Target, a pyridoxamine 5'-phosphate oxidase N-terminal domain-containing protein from a Chloroflexota bacterium: MFDNDTRTLLEKPLIARLATHGHDGYPHVVPVWFMLDGNDVMFISERDARKVKNITANSKAAVTIGGDSDANRGYMIKGECTVEEDVDFGWLKRITYHYEDKEQADKDIAEWSQDDMIAIRMRPSRVITVY

Starting minibinder, 75 residues: SEFAALSEREQRKVRRYFFILRGEIIRYINRHLPGEGYPFNDGGANEILDPIERNPDLEDYQAVFDMLLSLARND

Predicted starting complex, target first:
């Protein structure tokens, strides 16, 4: 569970970097948007993305959030990921509006909903403060 | 242009990474103009991703495009 100070920071539209177990034995890491759902961390992705293939093969992952020019405190969250269908693009919409103003978000949702978009749910097992 | 030659799906991935990283891209492109507002939208994204040949920042735009394309292809 996130304490109040951690939750306050993690409710900001920060850049996250999601690390998954790469198929070649190396970590795979890409920047992503995220949003909290209770105690879980939500991401959006195309179904056929490498990060989705990686978590399907090994659900253990880590994400770093903050600790940059937009937030001086950072977190590493370790947990297990599952893929969920994004019913009516609900997570695509919620996350995009969280990061963009309405005008740009409306355009991007319309554009990105043309792809096979899914949600990734990380259930945290450990939260590590970094910085 | 290299961007225009991509499939529509790959273009969407590249633009998605542009918007994920837009704050960092703005700071990188305008490193000589700190403190100015950066109203990135579709027009601003196109200017960087599909630049006109005469743009004086073409080297920086190419670096941004290469990074975003790499992310899109390893998404």
């Amino acid at each position: 569970m996130f304490d109040n100070d951690t939750r306050t920071l993690l409710e900001k539209p920060l850049i996250a970097r999601l690390a998954t177990h790469g198929h070649d034995g190396y970590p795979h890491v890409v920047p992503v948007w995220f949003m909290l759902d209770g105690n879980d961390v939500m991401f959006i992705s195309e179904r056929d993305a490498r990060k989705v293939k990686n978590i399907t093969a090994n659900s253990k992952a880590a994400v770093t959030i903050g600790g940059d020019s937009d937030a001086n405190r950072g977190y590493m969250i370790k947990g297990e990921c599952t893929v969920e269908e994004d019913v009516d693009f609900g997570w695509l919409k919620r996350i995009t509006y969280h990061y963009e103003d309405k005008e740009q978000a409306d355009k991007d949702i319309a554009e990105w909903s043309q792809d096979d978009m899914i949600a990734i749910r990380m259930r945290p097992s450990r939260v590590i403060t970094v910085y | 242009s290299e961007f225009a030659a991509l499939s529509e799906r790959e273009q969407r991935k590249v633009r998605r990474y542009f918007f994920i990283l837009r704050g960092e891209i703005i700071r990188y492109i305008n490193r000589h103009l700190p403190g100015e507002g950066y109203p990135f939208n579709d027009g601003g994204a196109n200017e960087i991703l599909d630049p006109i040949e005469r743009n004086p920042d073409l080297e920086d735009y190419q670096a941004v495009f290469d990074m975003l394309l790499s992310l899109a292809r390893n998404d």

The target's site combined a nonpolar patch (I15, P31, V32, W33) with acidic residues, including E46, D48, E111 and D115. The binder's helix 1 laid Y17, F19, I20 and L21 on the patch and turned R9, R12 and R16 toward the acids. Binder D42 reached target Q104, and the terminal D75 met target K51.

All structures and outcomes here were computed, not measured. Each mutant was compared with the parent sequence, the best design up to that point, and its edits were dropped unless noted.

## Mutant 1: K13R

Binder K13, on helix 1, rested against target E46. The K13R mutant was predicted to bind about as tightly as the parent sequence. The arginine added a salt bridge to E46, and contacts shifted around the binder's C-terminus. An exposed ion pair may have gained little over the water it displaced.

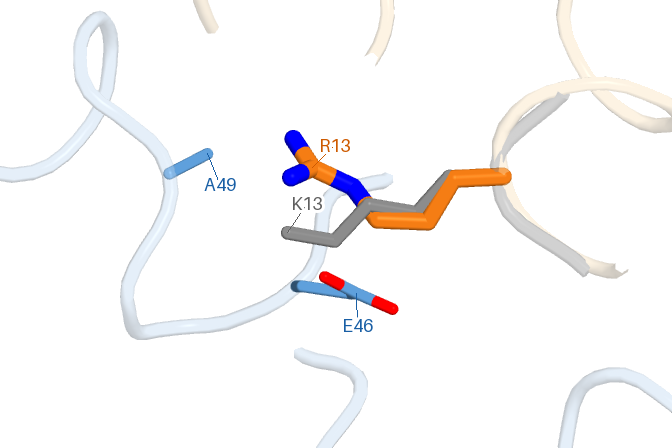
K13R beside target E46 and A49, with the old side chain gray, the new one orange and target residues blue. Here and below, any dashes link polar atoms that lie close in one sampled model; the text goes by what most predictions agree on, which may be fewer bonds.

## Mutant 2: F19I

Binder F19, midway along helix 1, lay against target W33, Q104 and D108. With F19I introduced, modelled binding stayed about the same. Isoleucine touched target W33 and W112, while binder R22 lost its hydrogen bond to target Y99. A branched nonpolar side chain apparently could stand in for the ring.

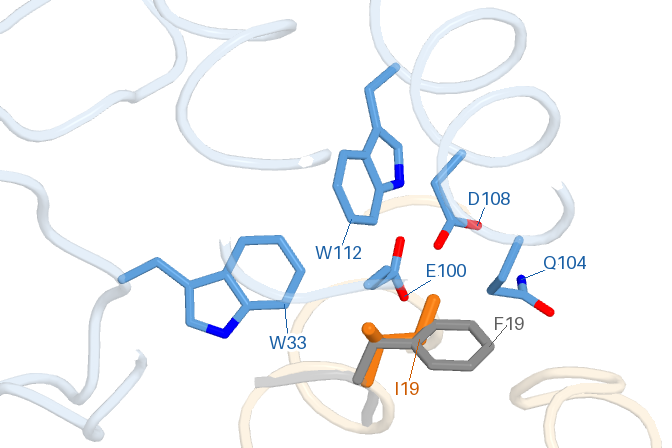
F19I among target W33, Q104, D108 and W112.

## Mutant 3: D75Y

Binder D75 held target K51 through a salt bridge and a backbone hydrogen bond, though it sat near the like charge of target E46. D75Y greatly weakened the predicted interaction. No reliable pose emerged, but losing the attraction to K51 probably outweighed any relief of repulsion.

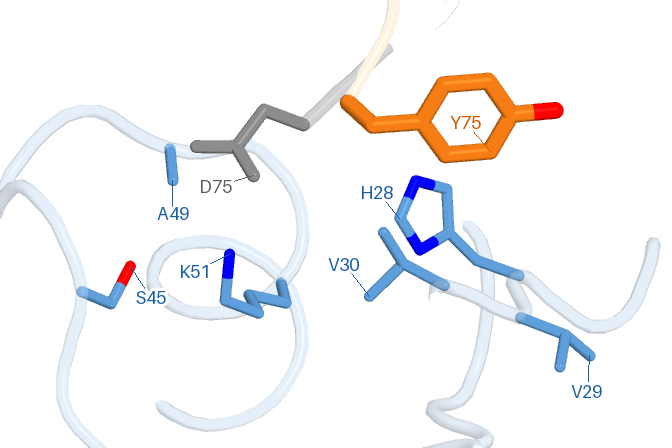
D75Y near target H28, V30 and K51.

## Mutant 4: L21K

Binder L21, on helix 1, covered target I15 and P31. For L21K, computed binding was far lower. The mutant could not be placed with confidence. A likely cause was the cost of stripping water from a charged amine against a nonpolar surface.

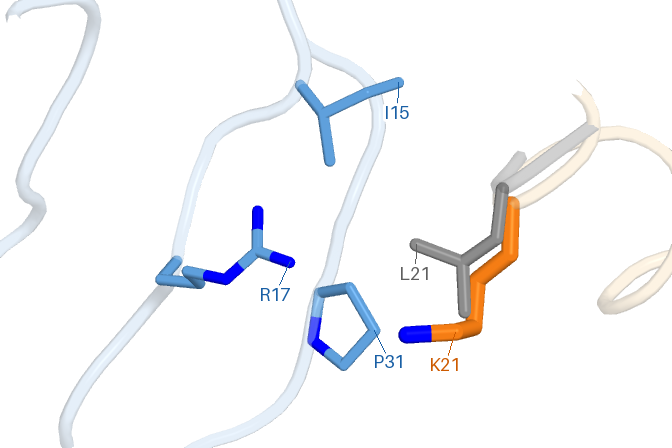
L21K beside target I15, R17 and P31.

## Mutant 5: R15K, F19E, I20R

On helix 1, R15 grazed target E111, F19 met target W33, Q104 and D108, and I20 sat on target P31, V32 and W33. The complex was predicted to be much looser than with the parent sequence. Its geometry was uncertain. Charges facing the nonpolar patch were a plausible cause, though no edit was isolated.

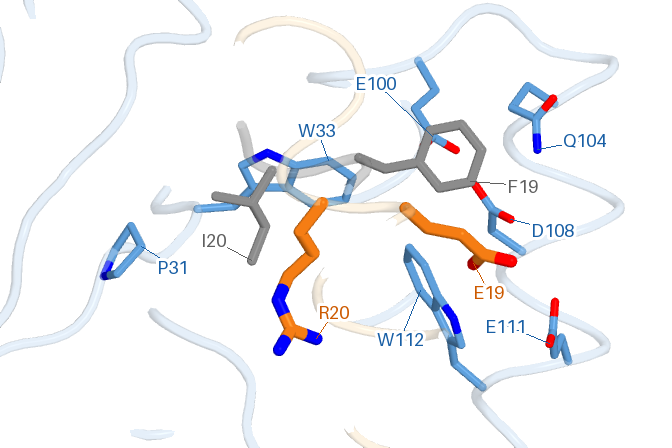
I20R and F19E laid onto the earlier design's pose, near target P31, W33 and D108.

## Mutant 6: G43A

Binder G43, on helix 2, had no lasting contact with the target. With G43A introduced, predicted binding improved greatly, and this mutant became the parent sequence. Alanine made no steady contact either, but neighbouring D42 now leaned on target Q104 and hydrogen-bonded to the backbone of target D101. Binder F19 lost touch with target D108. Alanine favors a helix more than glycine does, so it may have steadied helix 2 and positioned D42.

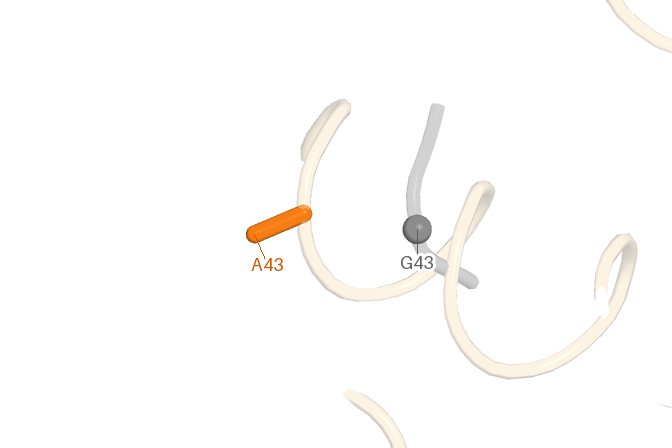
G43A with the old binder laid onto the new pose and no target residue close enough to draw.

## Mutant 7: R9E, F19L, R22F

Along helix 1, R9 paired with target E46 and D48, F19 touched target W33 and Q104, and R22 hydrogen-bonded to the backbone of target Y99. These edits sharply weakened the modelled interaction. No dependable pose resulted. Glutamate facing acids and a phenylalanine side chain unable to donate a hydrogen bond were both suspects.

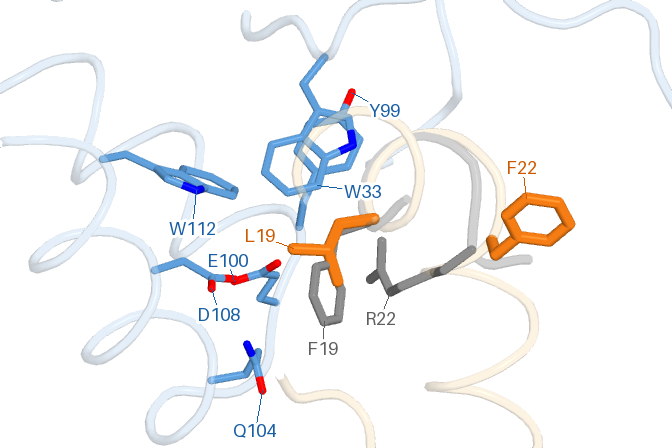
F19L and R22F near target W33, Y99 and Q104.

## Mutant 8: R12A

Binder R12, on helix 1, lay along target E111 and formed a salt bridge with target D115. For R12A, predicted binding was lower. Alanine still touched E111, and its backbone hydrogen-bonded to target W112. Binder R9 traded target E46 for D115, which may have only partly made up for the missing charge.

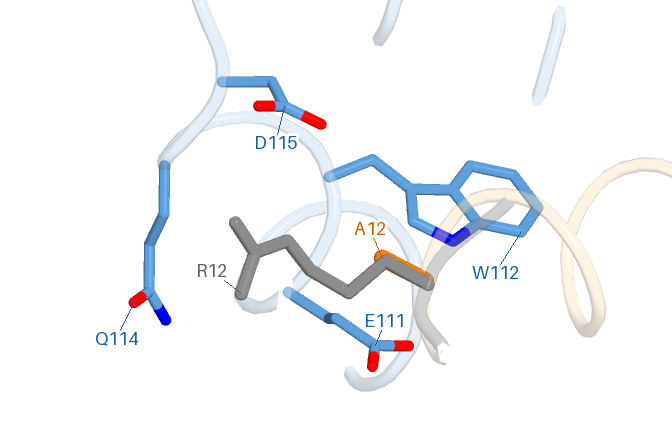
R12A beside target E111, W112 and D115.

## Mutant 9: R12E, R16A, D75V

Binder R12 paired with target D115, and R16, a turn along the helix, engaged target E46 and W112. Binder D75 held target K51 and the backbone of R50. The mutant was predicted to bind far less tightly than the parent sequence. It had no trustworthy pose. Each edit removed a salt-bridging group, so the loss of charge matching may have been cumulative.

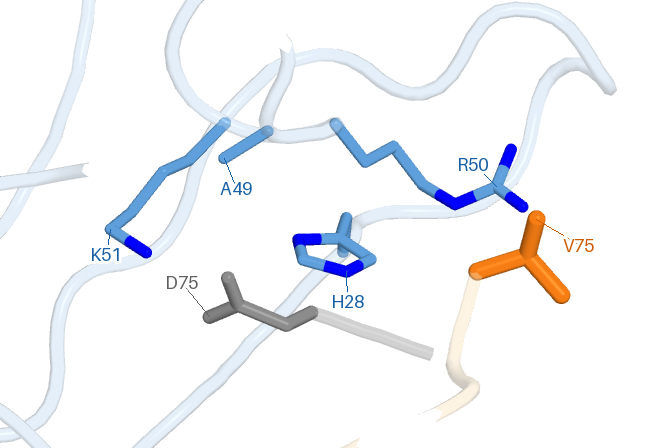
D75V laid onto the earlier design's pose, near target H28, R50 and K51.

## Mutant 10: R15M, I20V, D42P

Binder R15 now paired with target E111, I20 covered target P31 through W33, and D42 met target D101 and Q104. Once these edits were introduced, computed binding weakened greatly. Valine kept the isoleucine's partners, methionine only brushed target W112, and proline kept just Q104. Binder N46 also lost its hydrogen bond to Q104. The missing salt bridge and altered helix 2 contacts could both have contributed.

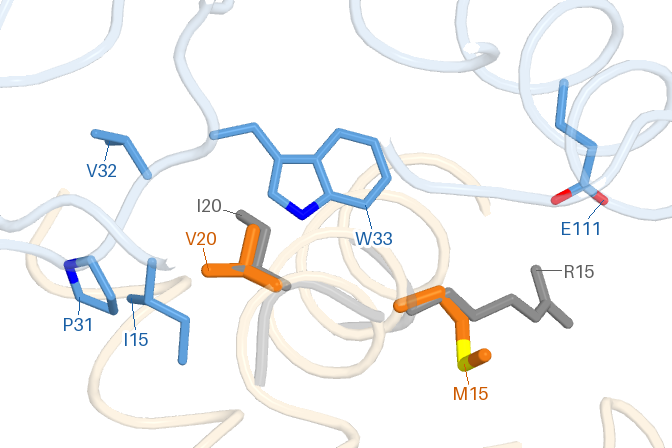
I20V and R15M near target P31, V32, W33 and E111.

## Mutant 11: R16Y, R22F, D75W

Binder R16 contacted target E46 and W112, R22 reached the target's Y99 backbone, and D75 held target R50 and K51. Together the edits severely weakened the predicted interaction. The binder's placement was unresolved. Bulky neutral rings presumably could not replace the polar bonds of charged side chains.

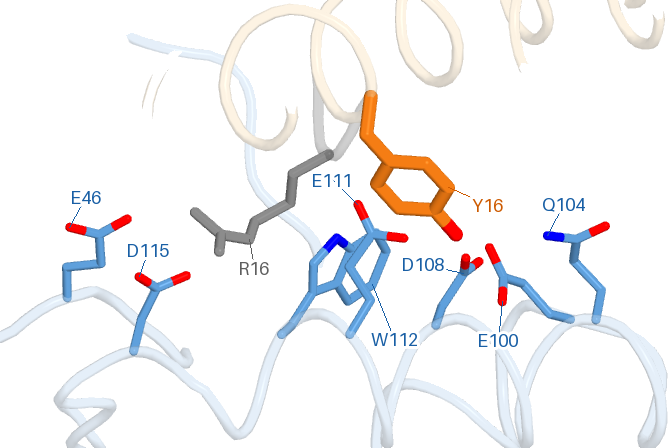
R16Y laid onto the earlier design's pose, near target E46, W112 and D115.

## Mutant 12: K13R, G23F, E36R

Binder K13 only skimmed target E46, while G23 on helix 1 and E36 in a loop had no regular target partner. For this mutant, predicted binding was higher, and it became the parent sequence. R13 formed a salt bridge with target E46, and binder D75 gained contacts with target H28, V30 and the K51 backbone. F23 and R36 still lacked steady target contacts. K13R alone had been neutral in the starting design, so the contacts did not settle the cause. Replacing glycine may have stiffened helix 1, and added positive charge may have suited the acidic site.

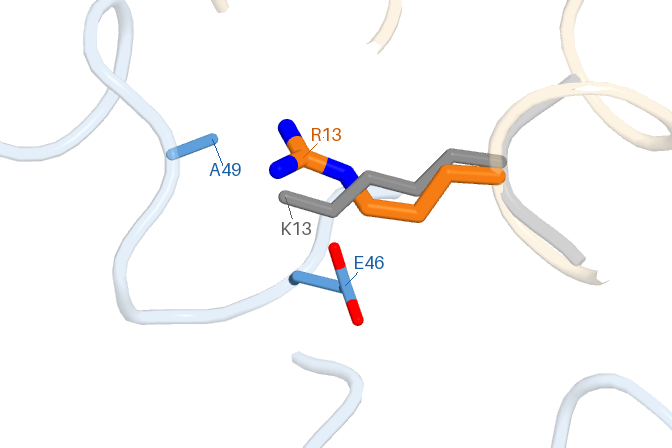
K13R beside target E46 and A49.

## Mutant 13: R12I, F19P, I20V

Binder R12 engaged target E111 and D115, F19 met target W33 and Q104, and I20 spanned target P31 through W33. The modelled complex was much weaker than that of the parent sequence. I12 scarcely reached D115, P19 touched target W33 and W112, and V20 kept its position's partners. Binder R9 lost its salt bridge to target E46. Lost charge and a mid-helix proline, which lacks a backbone hydrogen-bond donor, were both plausible causes.

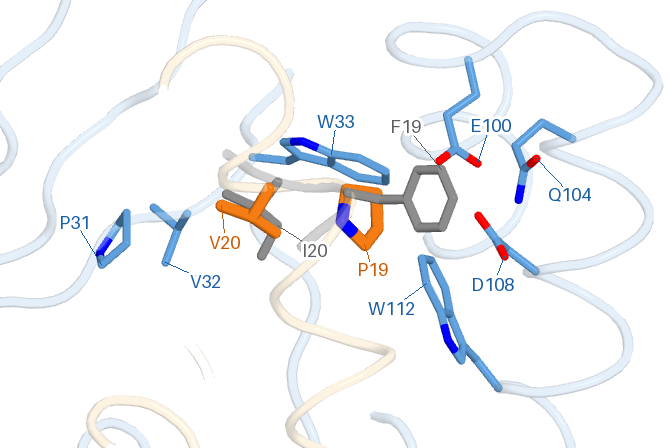
I20V and F19P near target P31, V32, W33 and W112.

## Mutant 14: F19Y, I29V, D42L

Binder F19 touched target W33 and Q104, I29 on helix 1 had no steady target partner, and D42 met target D101 and Q104. With these edits in place, predicted binding fell steeply. Tyrosine added a hydrogen bond to Q104, but binder N46 lost its own, and leucine hardly reached D101. As in mutant 10, disturbing helix 2's polar contacts may have been costly.

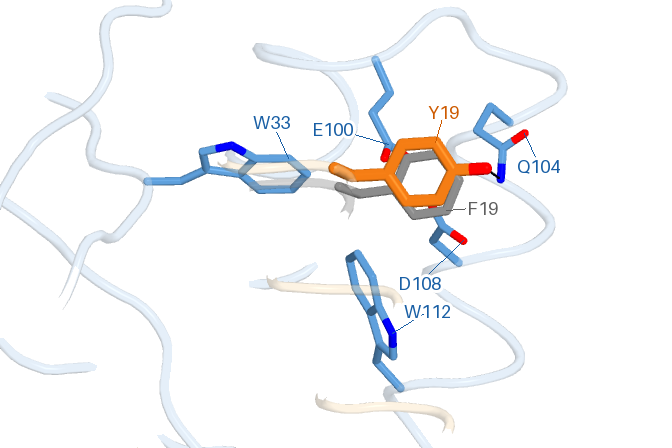
F19Y among target W33, Q104 and W112.

## Mutant 15: R27P

Binder R27, late in helix 1, formed a salt bridge with target D70. R27P greatly weakened the computed interaction. No convincing pose remained. Proline removed the charge and probably distorted the helix, and these effects could not be separated.

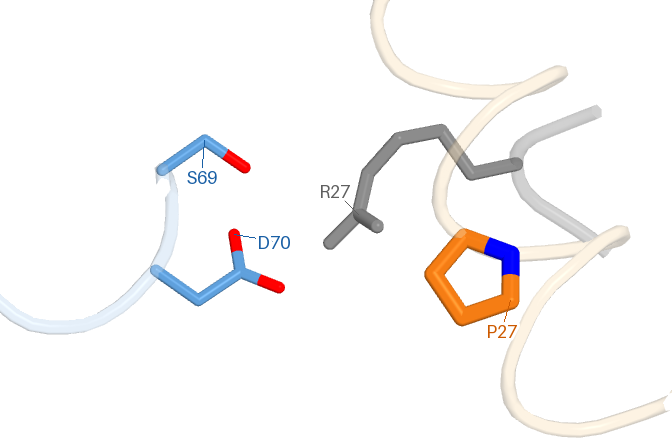
R27P laid onto the earlier design's pose, near target S69 and D70.

## Mutant 16: R9Y, R13L, F19V

Binder R9 paired with target E46 and D48, R13 also paired with E46, and F19 met target W33 and Q104. For this mutant, predicted binding was far lower. Tyrosine hydrogen-bonded to E46, leucine only grazed it, and valine touched target W33 and W112. Since the tolerated F19I had made the same contacts as valine, the lost salt bridges seemed the likelier cause.

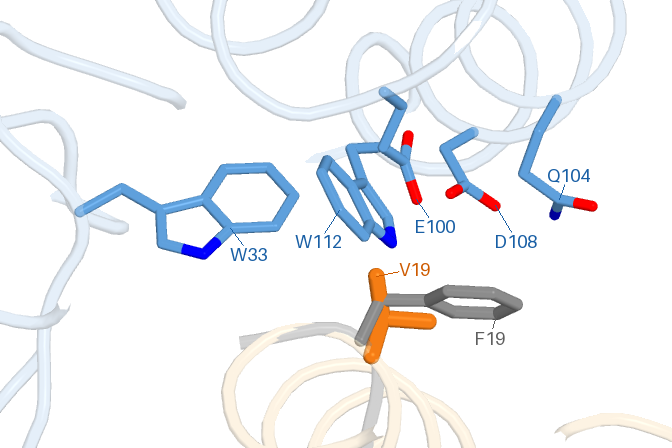
F19V among target W33, Q104 and W112.

## Mutant 17: R22I

Binder R22 donated a hydrogen bond to the backbone of target Y99. The R22I mutant was predicted to bind much less tightly than the parent sequence. Isoleucine found no lasting partner, binder D42 lost its hydrogen bond to target D101, and binder I20 traded target V32 for I15. The Y99 bond had vanished harmlessly in mutant 2, so the wider rearrangement or lost charge may have mattered more.

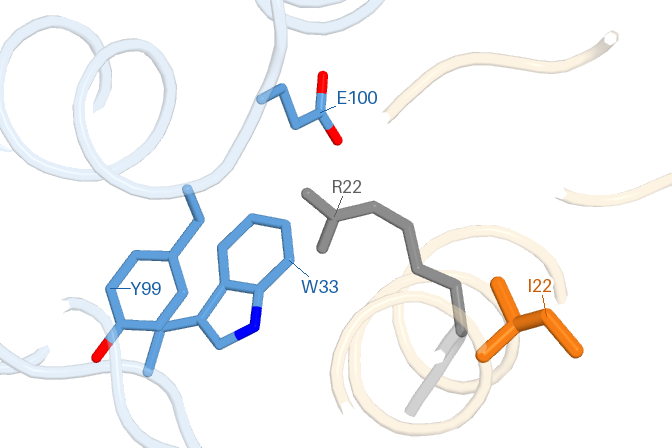
R22I near target W33, Y99 and E100.

## Mutant 18: R12K, Y17E, R22Y

On helix 1, R12 engaged target E111 and D115, Y17 rested on target P31, and R22 reached target Y99. When these edits were introduced, modelled binding weakened greatly. The pose was too uncertain to read. Placing an acid against P31 and removing R22 could each have hurt.

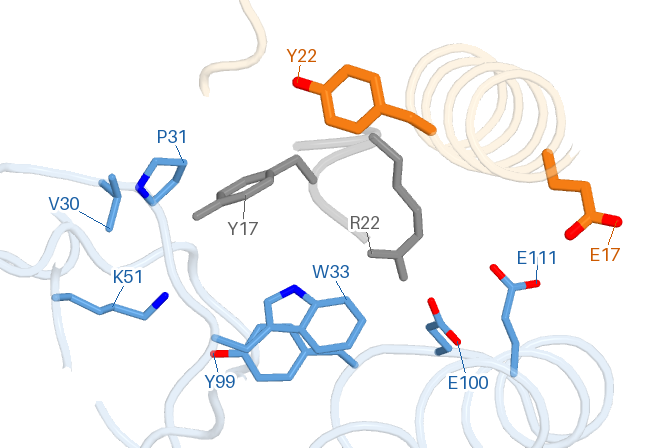
R22Y and Y17E laid onto the earlier design's pose, near target P31, W33 and Y99.

## The final design

The best design was mutant 12, which carried K13R, G23F, E36R and G43A and was predicted, with a confident interface, to bind far better than the start.

Final sequence: SEFAALSEREQRRVRRYFFILRFEIIRYINRHLPGRGYPFNDAGANEILDPIERNPDLEDYQAVFDMLLSLARND

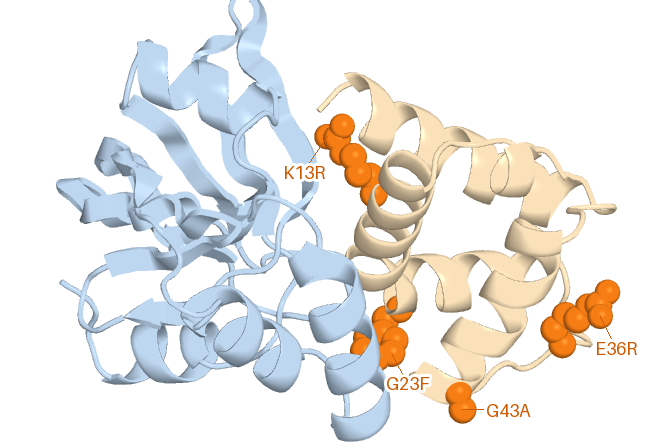
The whole final complex, with the target pale blue, the binder pale orange and side chains that differ from the start as orange spheres.

## What this target wants

The predictions favored a helix with a nonpolar centre flanked by positive charge. Binder Y17, F19, I20 and L21 covered the target's patch around P31 and W33, and position 19 also accepted isoleucine. Arginines at binder positions 9, 12, 13, 15, 16 and 27 met the target's acids, while R22 reached its Y99 backbone. Single edits gave the clearest support for keeping R12, L21, R22 and the acidic D75, which faced target K51.

On helix 2, the predictions favored alanine over glycine at 43, beside polar contacts from D42 and N46 to the target's D101 and Q104 region. They disfavored charges on the nonpolar patch, prolines within the interface helices, and neutral or reversed replacements for salt-bridging residues, though much of that evidence came from combined edits.